The starting design is a 76-residue minibinder against a muramidase from Synechococcales, whose sequence here may be just one domain.

Target: MVLSAGAKQPLQNAEAPAEQAEQSATSSRATLSSGKEGGRYELTPERRALLNTIRYAEGTWKDGEDKGYRIMYGGGQFQDLSRHPERVIVKRYTSAAAGAYQFLPKTWKGVAKELKLSSFEPRHQDQAALHLVERRGALKEIDRKGLTRNAMAKLAPEWASFPTWTGRSAYGQPVKSPQDLASFYSSNLRQLRNQLGA

Starting binder: MRRKYTKEEKDDIIEDLAKALKNGKVEIDMPDEEIKRIYRKAETQSDEIILYILLAKAAKNKKEVKKYLKKLKKVL

The predicted pose of the binder on its target:
Amino acid sequence: MVLSAGAKQPLQNAEAPAEQAEQSATSSRATLSSGKEGGRYELTPERRALLNTIRYAEGTWKDGEDKGYRIMYGGGQFQDLSRHPERVIVKRYTSAAAGAYQFLPKTWKGVAKELKLSSFEPRHQDQAALHLVERRGALKEIDRKGLTRNAMAKLAPEWASFPTWTGRSAYGQPVKSPQDLASFYSSNLRQLRNQLGA
Amino acid sequence: MRRKYTKEEKDDIIEDLAKALKNGKVEIDMPDEEIKRIYRKAETQSDEIILYILLAKAAKNKKEVKKYLKKLKKVL
Repeated sequence: MVLSAGAKQPLQNAEAPAEQAEQSATSSRATLSSGKEGGRYELTPERRALLNTIRYAEGTWKDGEDKGYRIMYGGGQFQDLSRHPERVIVKRYTSAAAGAYQFLPKTWKGVAKELKLSSFEPRHQDQAALHLVERRGALKEIDRKGLTRNAMAKLAPEWASFPTWTGRSAYGQPVKSPQDLASFYSSNLRQLRNQLGA
Repeated sequence: MRRKYTKEEKDDIIEDLAKALKNGKVEIDMPDEEIKRIYRKAETQSDEIILYILLAKAAKNKKEVKKYLKKLKKVL
């Protein structure tokens, strides 16, 4: 874990931005990627709904638009998808998180090396995120049962916006409630399944 | 409240920040009044961290960058 994403935040408060722009779980642009084309992990509807839910929790959903793959911590965008931007943004927290799943540079470097990902393009970001989900032991559970409360707790160390079993962040940062995440996941999964059956 | 970092975490943070500073990839995205407050009186661990990043970014030479990163490591 790097400084770029710490729970080092004291009570600088925050009138608590009660919310980050709420986004609908359904979107006309919520399409499946070419899951067979490029990676270790097939992009099933269940896995895509999980990825979309992570984006929602991390503030990169942007109504399913691909610009969410170009977001740095703090909301700024970058254009070059050939590599992780590695820009450190100093705000209330200090972080170099970037992309749809807010990868830290060191996390990205490790996963990209392991999976031999040659760019930071959306399909590679999706593969890296699913790899992290698998390493946390949640992927098979997602495949069988979807985004369960147990899966949320397993993923909380990877994404600070996911709740631990106590309902708090693993890193003392704002989290989405389990109910909010489950609702988004279920609604998004229904939309994806309808798109396949249409 | 002060968060504890492991030795490995501290080393990683300093390494990543040093690289970003060298490459001109550290951006301060804070209101000027908050920056002034931190220079005037850094009260918390978070304030101290930001202060030493600000000082390292404004440093005139590599020796001063190294000095402020060393101070940063001490407050982690």

The binder's K25, E27 and D29 form backbone hydrogen bonds along the target's strand at V88 and V90. Its A20, I28, I50 and I53 pack against these valines, while I13 and I49 meet the target's N-terminal loop. Salt bridges join binder D12, K19 and D29 to target K106, E86 and K91, respectively. Every structure and outcome here is computed, and nothing has been measured.

## Round 1

What does A20I do in the binder's first helix?

Result: Predicted affinity falls sharply. Isoleucine touches target V88 as alanine does, but the pose shifts, and binder I13 loses target V2 and L3 while binder E9 reaches target M1. The branched side chain is probably too bulky here.

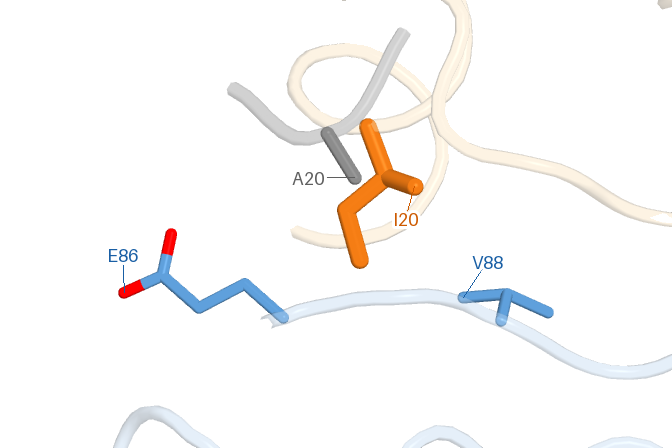
A20I is shown near target E86 and V88, with the old side chain gray, the new one orange and target residues blue. Dashes in these pictures mark polar contacts in a single prediction; some don't hold up in repeat predictions, and the text doesn't count them.

## Round 2

How does the binder respond to D12Y/D29Y?

Result: Predicted affinity falls. The tyrosines still lie against target K106 and K91, and Y29 adds target I89, but both salt bridges vanish. Lost charge pairing may contribute, though neither mutation is tested alone.

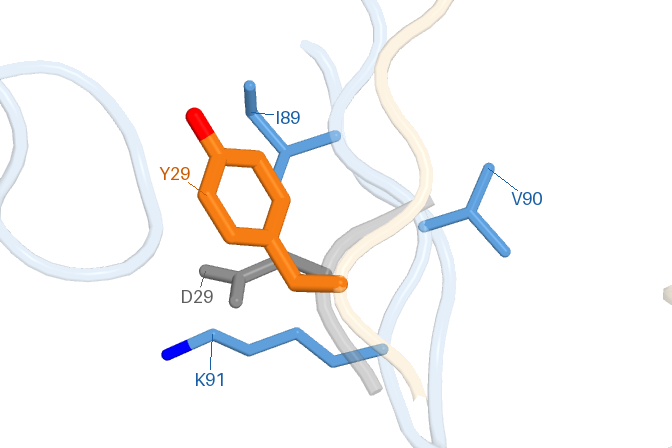
D29Y is shown with target I89, V90 and K91.

## Round 3

What follows from V26L in the binder's strand?

Result: Predicted affinity holds steady. Leucine rests against target V88 and V90, which valine only grazes. The extra carbon seems to fit without adding a clear benefit.

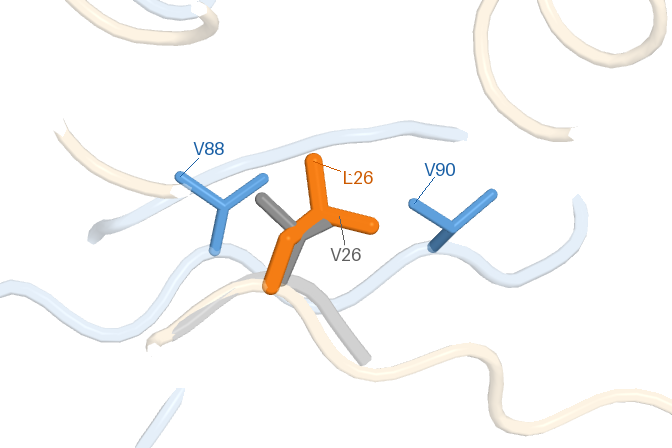
V26L sits beside target V88 and V90.

## Round 4

What happens with Y5I/K19L?

Result: Predicted affinity hardly moves. Binder position 5 trades a faint contact with target L3 for packing on V2, which binder I13 releases as the pose shifts. Leucine at 19 cannot keep the salt bridge to target E86, so that bridge appears dispensable in this combination.

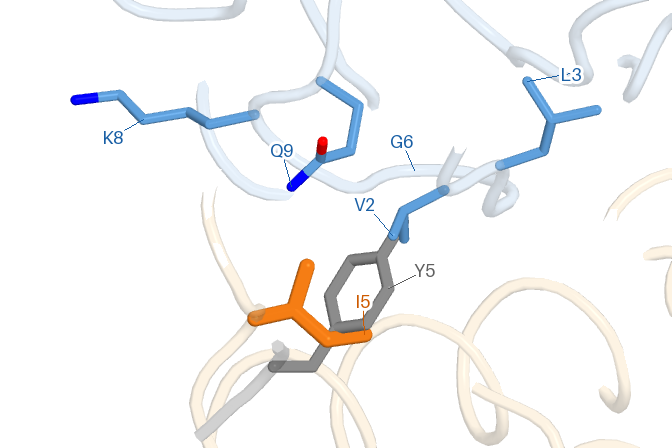
Y5I is drawn with target V2, L3, G6, K8 and Q9.

## Round 5

How does I53F fare in the binder's third helix?

Result: There is a large fall in predicted affinity. Phenylalanine still meets target V90 and T94, but the pose moves, separating binder I13 from target L3 and binder K25 from target R87. The rigid ring may demand more room than is available.

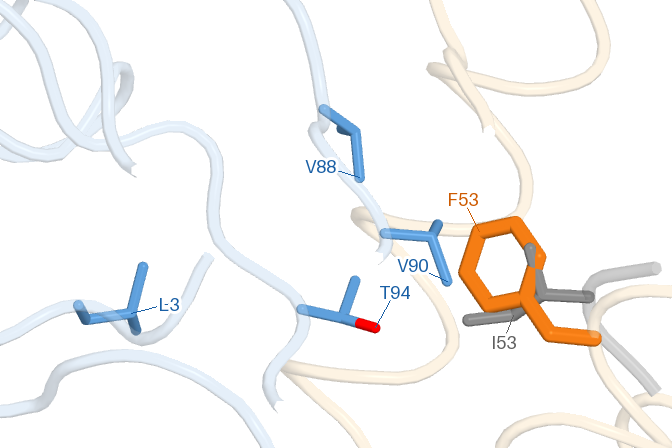
I53F appears among target L3, V88, V90 and T94.

## Round 6

What is the effect of R3K/I53V?

Result: Predicted affinity falls. Binder residue 3 swaps glancing contacts with target M1 and G6 for one with Y171. The shorter valine scarcely reaches target V90 and T94, and the pose shifts. Together with I53F, this suggests that position 53 is sensitive to size, although R3K could share responsibility.

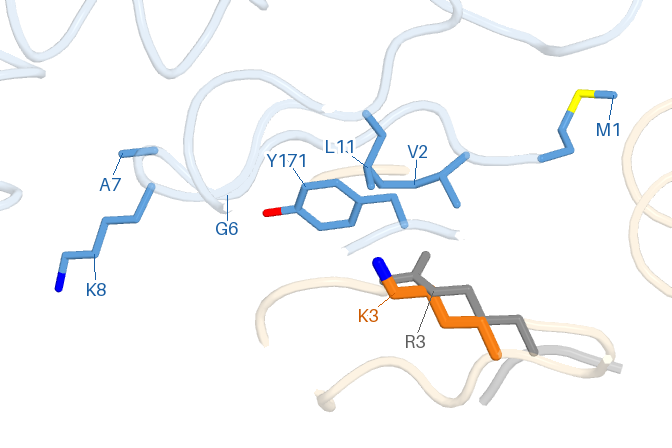
R3K is shown with target M1, V2, G6, A7, K8, L11 and Y171.

## Round 7

What does M30A do in the loop after the binder's strand?

Result: The mutation lowers predicted affinity. Methionine only brushes target V90 and K91, whereas alanine packs against K91 and forms a backbone hydrogen bond with V90. The pose also shifts, moving binder I13 from target V2 and L3 to L11. The local gains do not explain the fall; perhaps methionine supports the binder's own fold.

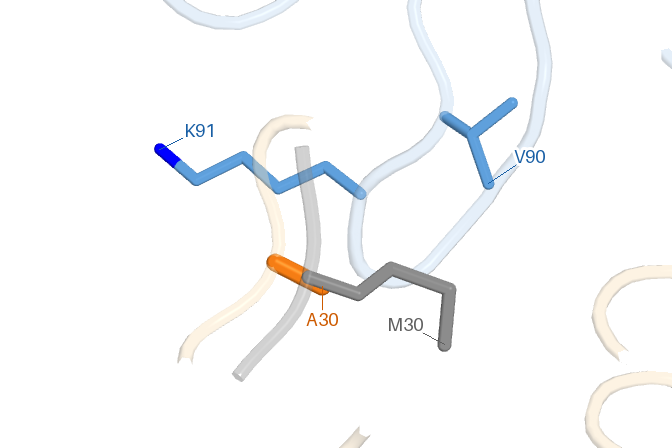
M30A lies next to target V90 and K91.

## Round 8

How does I50R play out in the third helix?

Result: Predicted affinity rises. Arginine keeps the packing against target V90 and adds a hydrogen bond to the backbone of target K91. Its long carbon stem can plausibly stand in for isoleucine while its tip donates the bond. This becomes the best design so far, and later rounds build on it.

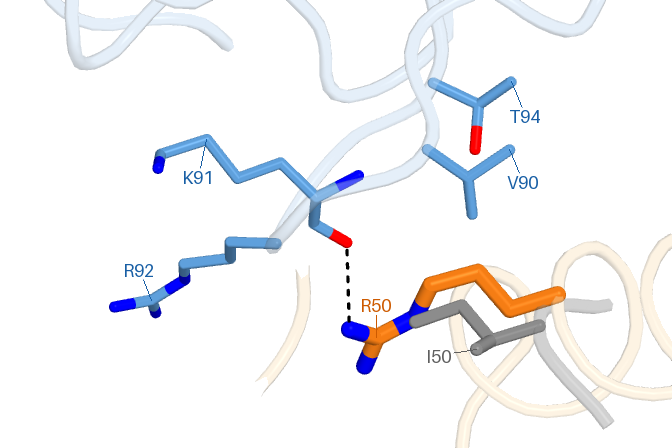
I50R is drawn beside target V90, K91, R92 and T94.

## Round 9

What comes of I28V in the binder's strand?

Result: Predicted affinity is about the same. Valine, one carbon smaller, retains little of isoleucine's contact with target V90. Binder R50 and I53 also cover that residue, which may cushion the loss.

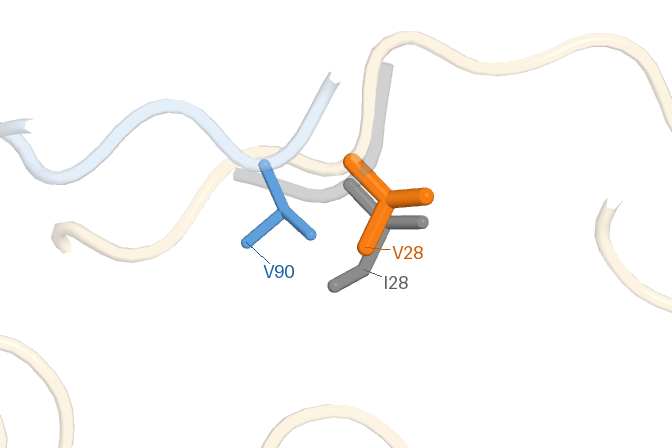
I28V is shown with target V90.

## Round 10

How does the strand take E27I?

Result: Predicted affinity stays level. Isoleucine replaces the salt bridge to target R87 with packing, and keeps the I89 contact and the backbone bonds to V88 and V90. Binder K19 loses its bridge to target E86, and binder K25 and D29 stop packing against target R87 and K91. The preserved backbone pairing may matter more than these side-chain contacts.

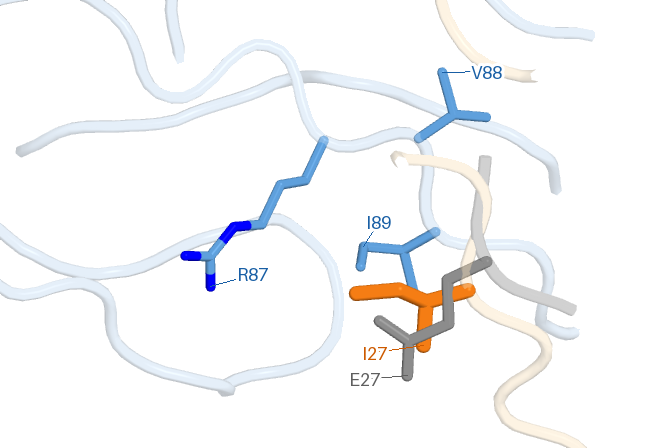
E27I appears with target R87, V88 and I89.

## Round 11

What happens with G24K/E27K?

Result: Predicted affinity falls steeply, and the complex cannot be modelled reliably, so the new contacts are unknown. Beforehand, binder G24 skims target R87 and E27 forms a salt bridge with it. E27I tolerates losing that bridge, so repulsion from R87 or loss of the loop's flexible glycine are likelier causes, though neither is isolated.

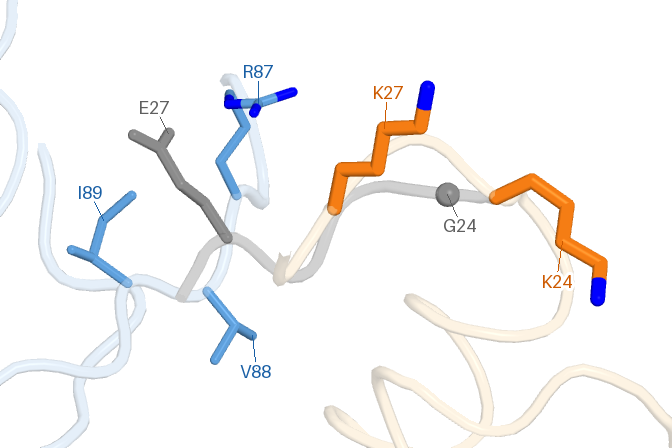
E27K and G24K are laid onto the earlier design's pose, near target R87, V88 and I89.

## Round 12

What does E15L do in the first helix?

Result: There is no clear change in predicted affinity. Glutamate's marginal contact with target K106 disappears, and leucine finds no lasting partner, while binder Y5 settles against target L3. Position 15 seems peripheral.

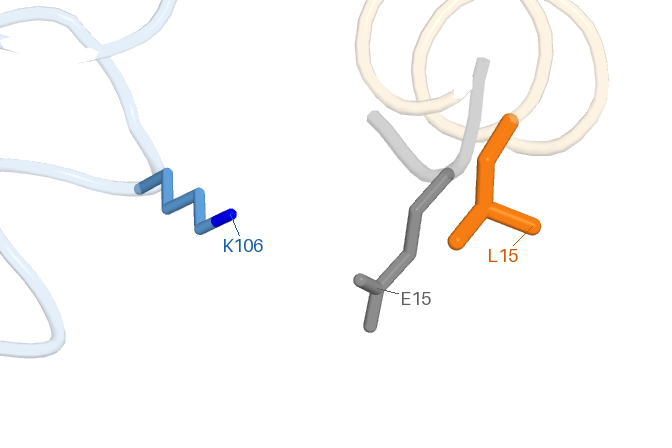
E15L is drawn near target K106.

## Round 13

What follows from E64S in the fourth helix?

Result: Predicted affinity barely changes. Neither side chain has a stable contact with the target. Elsewhere, binder S46 loses a hydrogen bond to the backbone of target R92, at no apparent cost.

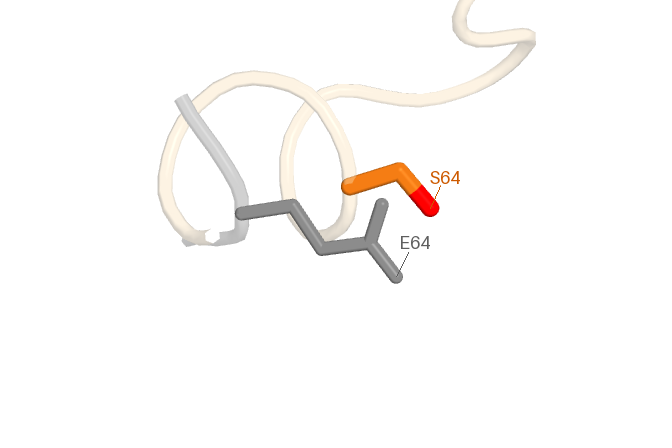
E64S is shown with no target residue close enough to draw.

## Round 14

How does the binder fare with I13V/D29S?

Result: Predicted affinity remains similar. Valine lets go of target V2. Serine gives up the salt bridge to target K91 but still packs there and keeps the backbone bond to V90. That bridge therefore looks optional, hinting that the fall in round 2 comes from D12Y or from tyrosine's bulk. The best design so far still carries only I50R.

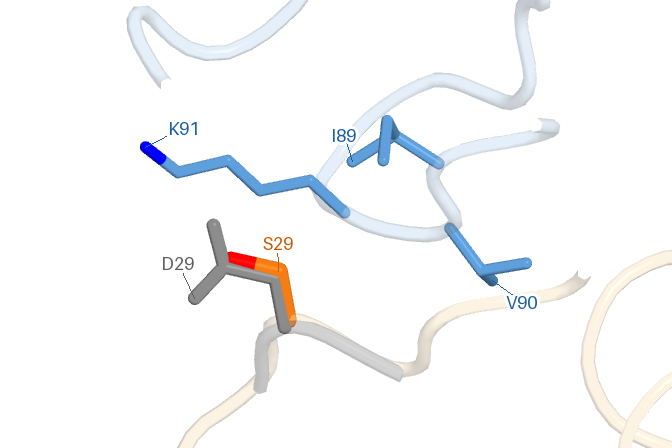
D29S is shown with target I89, V90 and K91, the old binder laid onto the new pose.

## Round 15

What is the effect of D16G/L54I?

Result: This pair raises predicted affinity. The pose shifts, and binder position 16 exchanges a light touch on target K106 for light touches on M1 and L3. Position 54 makes no lasting target contact before or after. Glycine might leave room for the target's N-terminus, or isoleucine might adjust the binder's core, but the contacts do not settle which. Both mutations are carried forward.

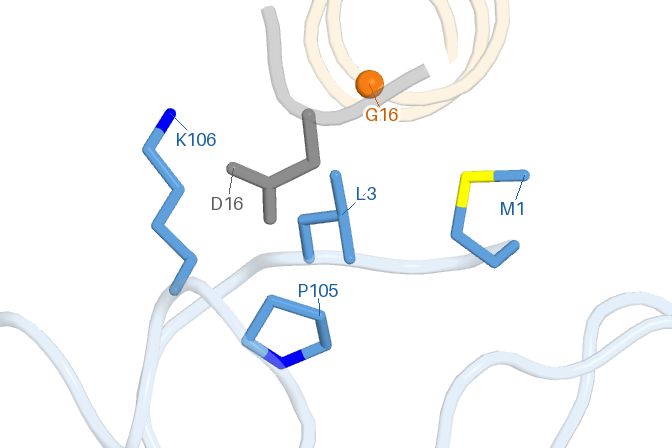
D16G is drawn with target M1, L3, P105 and K106.

## Round 16

What does R2K do near the binder's N-terminus?

Result: Predicted affinity is essentially unchanged, and the mutation is not kept. Neither positive side chain engages the target consistently. Neighbouring binder R3 gains a hydrogen bond to target Q9 and packing on Y171, without evident benefit.

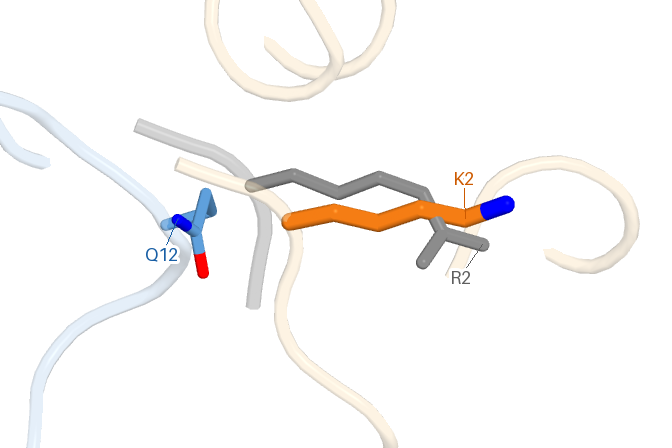
R2K appears near target Q12.

## What the target wants

The best design overall carries D16G/I50R/L54I, with higher predicted affinity than the start and a confidently modelled interface.

Final binder: MRRKYTKEEKDDIIEGLAKALKNGKVEIDMPDEEIKRIYRKAETQSDEIRLYIILAKAAKNKKEVKKYLKKLKKVL

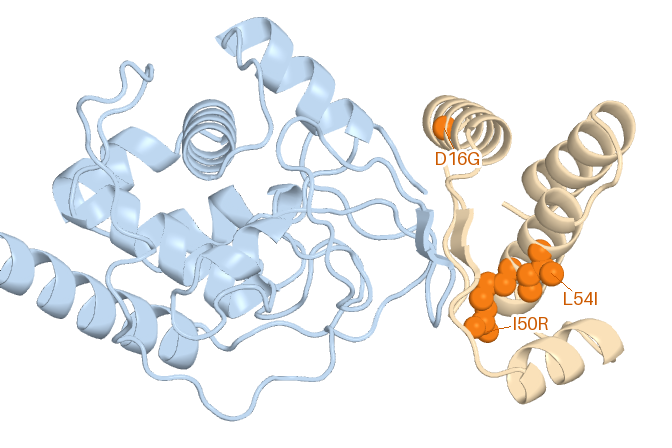
The final complex shows the target in pale blue, the binder in pale orange and the side chains that differ from the start as orange spheres.

The predictions favor a binder whose residues 25 to 29 pair their backbone with the target's V88 to V90 strand, surrounded by closely fitted side chains. These are small alanine at 20 against target V88, isoleucine at 53 against V90 and T94, and arginine at 50, which covers V90 and bonds to the K91 backbone. They also favor keeping methionine at 30 and taking G16 and I54 together. In the final model, binder Y5, I13, L17 and I49 offer nonpolar surfaces to the target's N-terminal loop.

Aspartate at 12, opposite target K106, is worth retaining, although its role is never isolated. The salt bridges from binder 19, 27 and 29 appear replaceable, and positions 26 and 28 tolerate small aliphatic changes. The predictions argue against extra bulk at 20 or 53, paired tyrosines at 12 and 29, and paired lysines at 24 and 27 near target R87.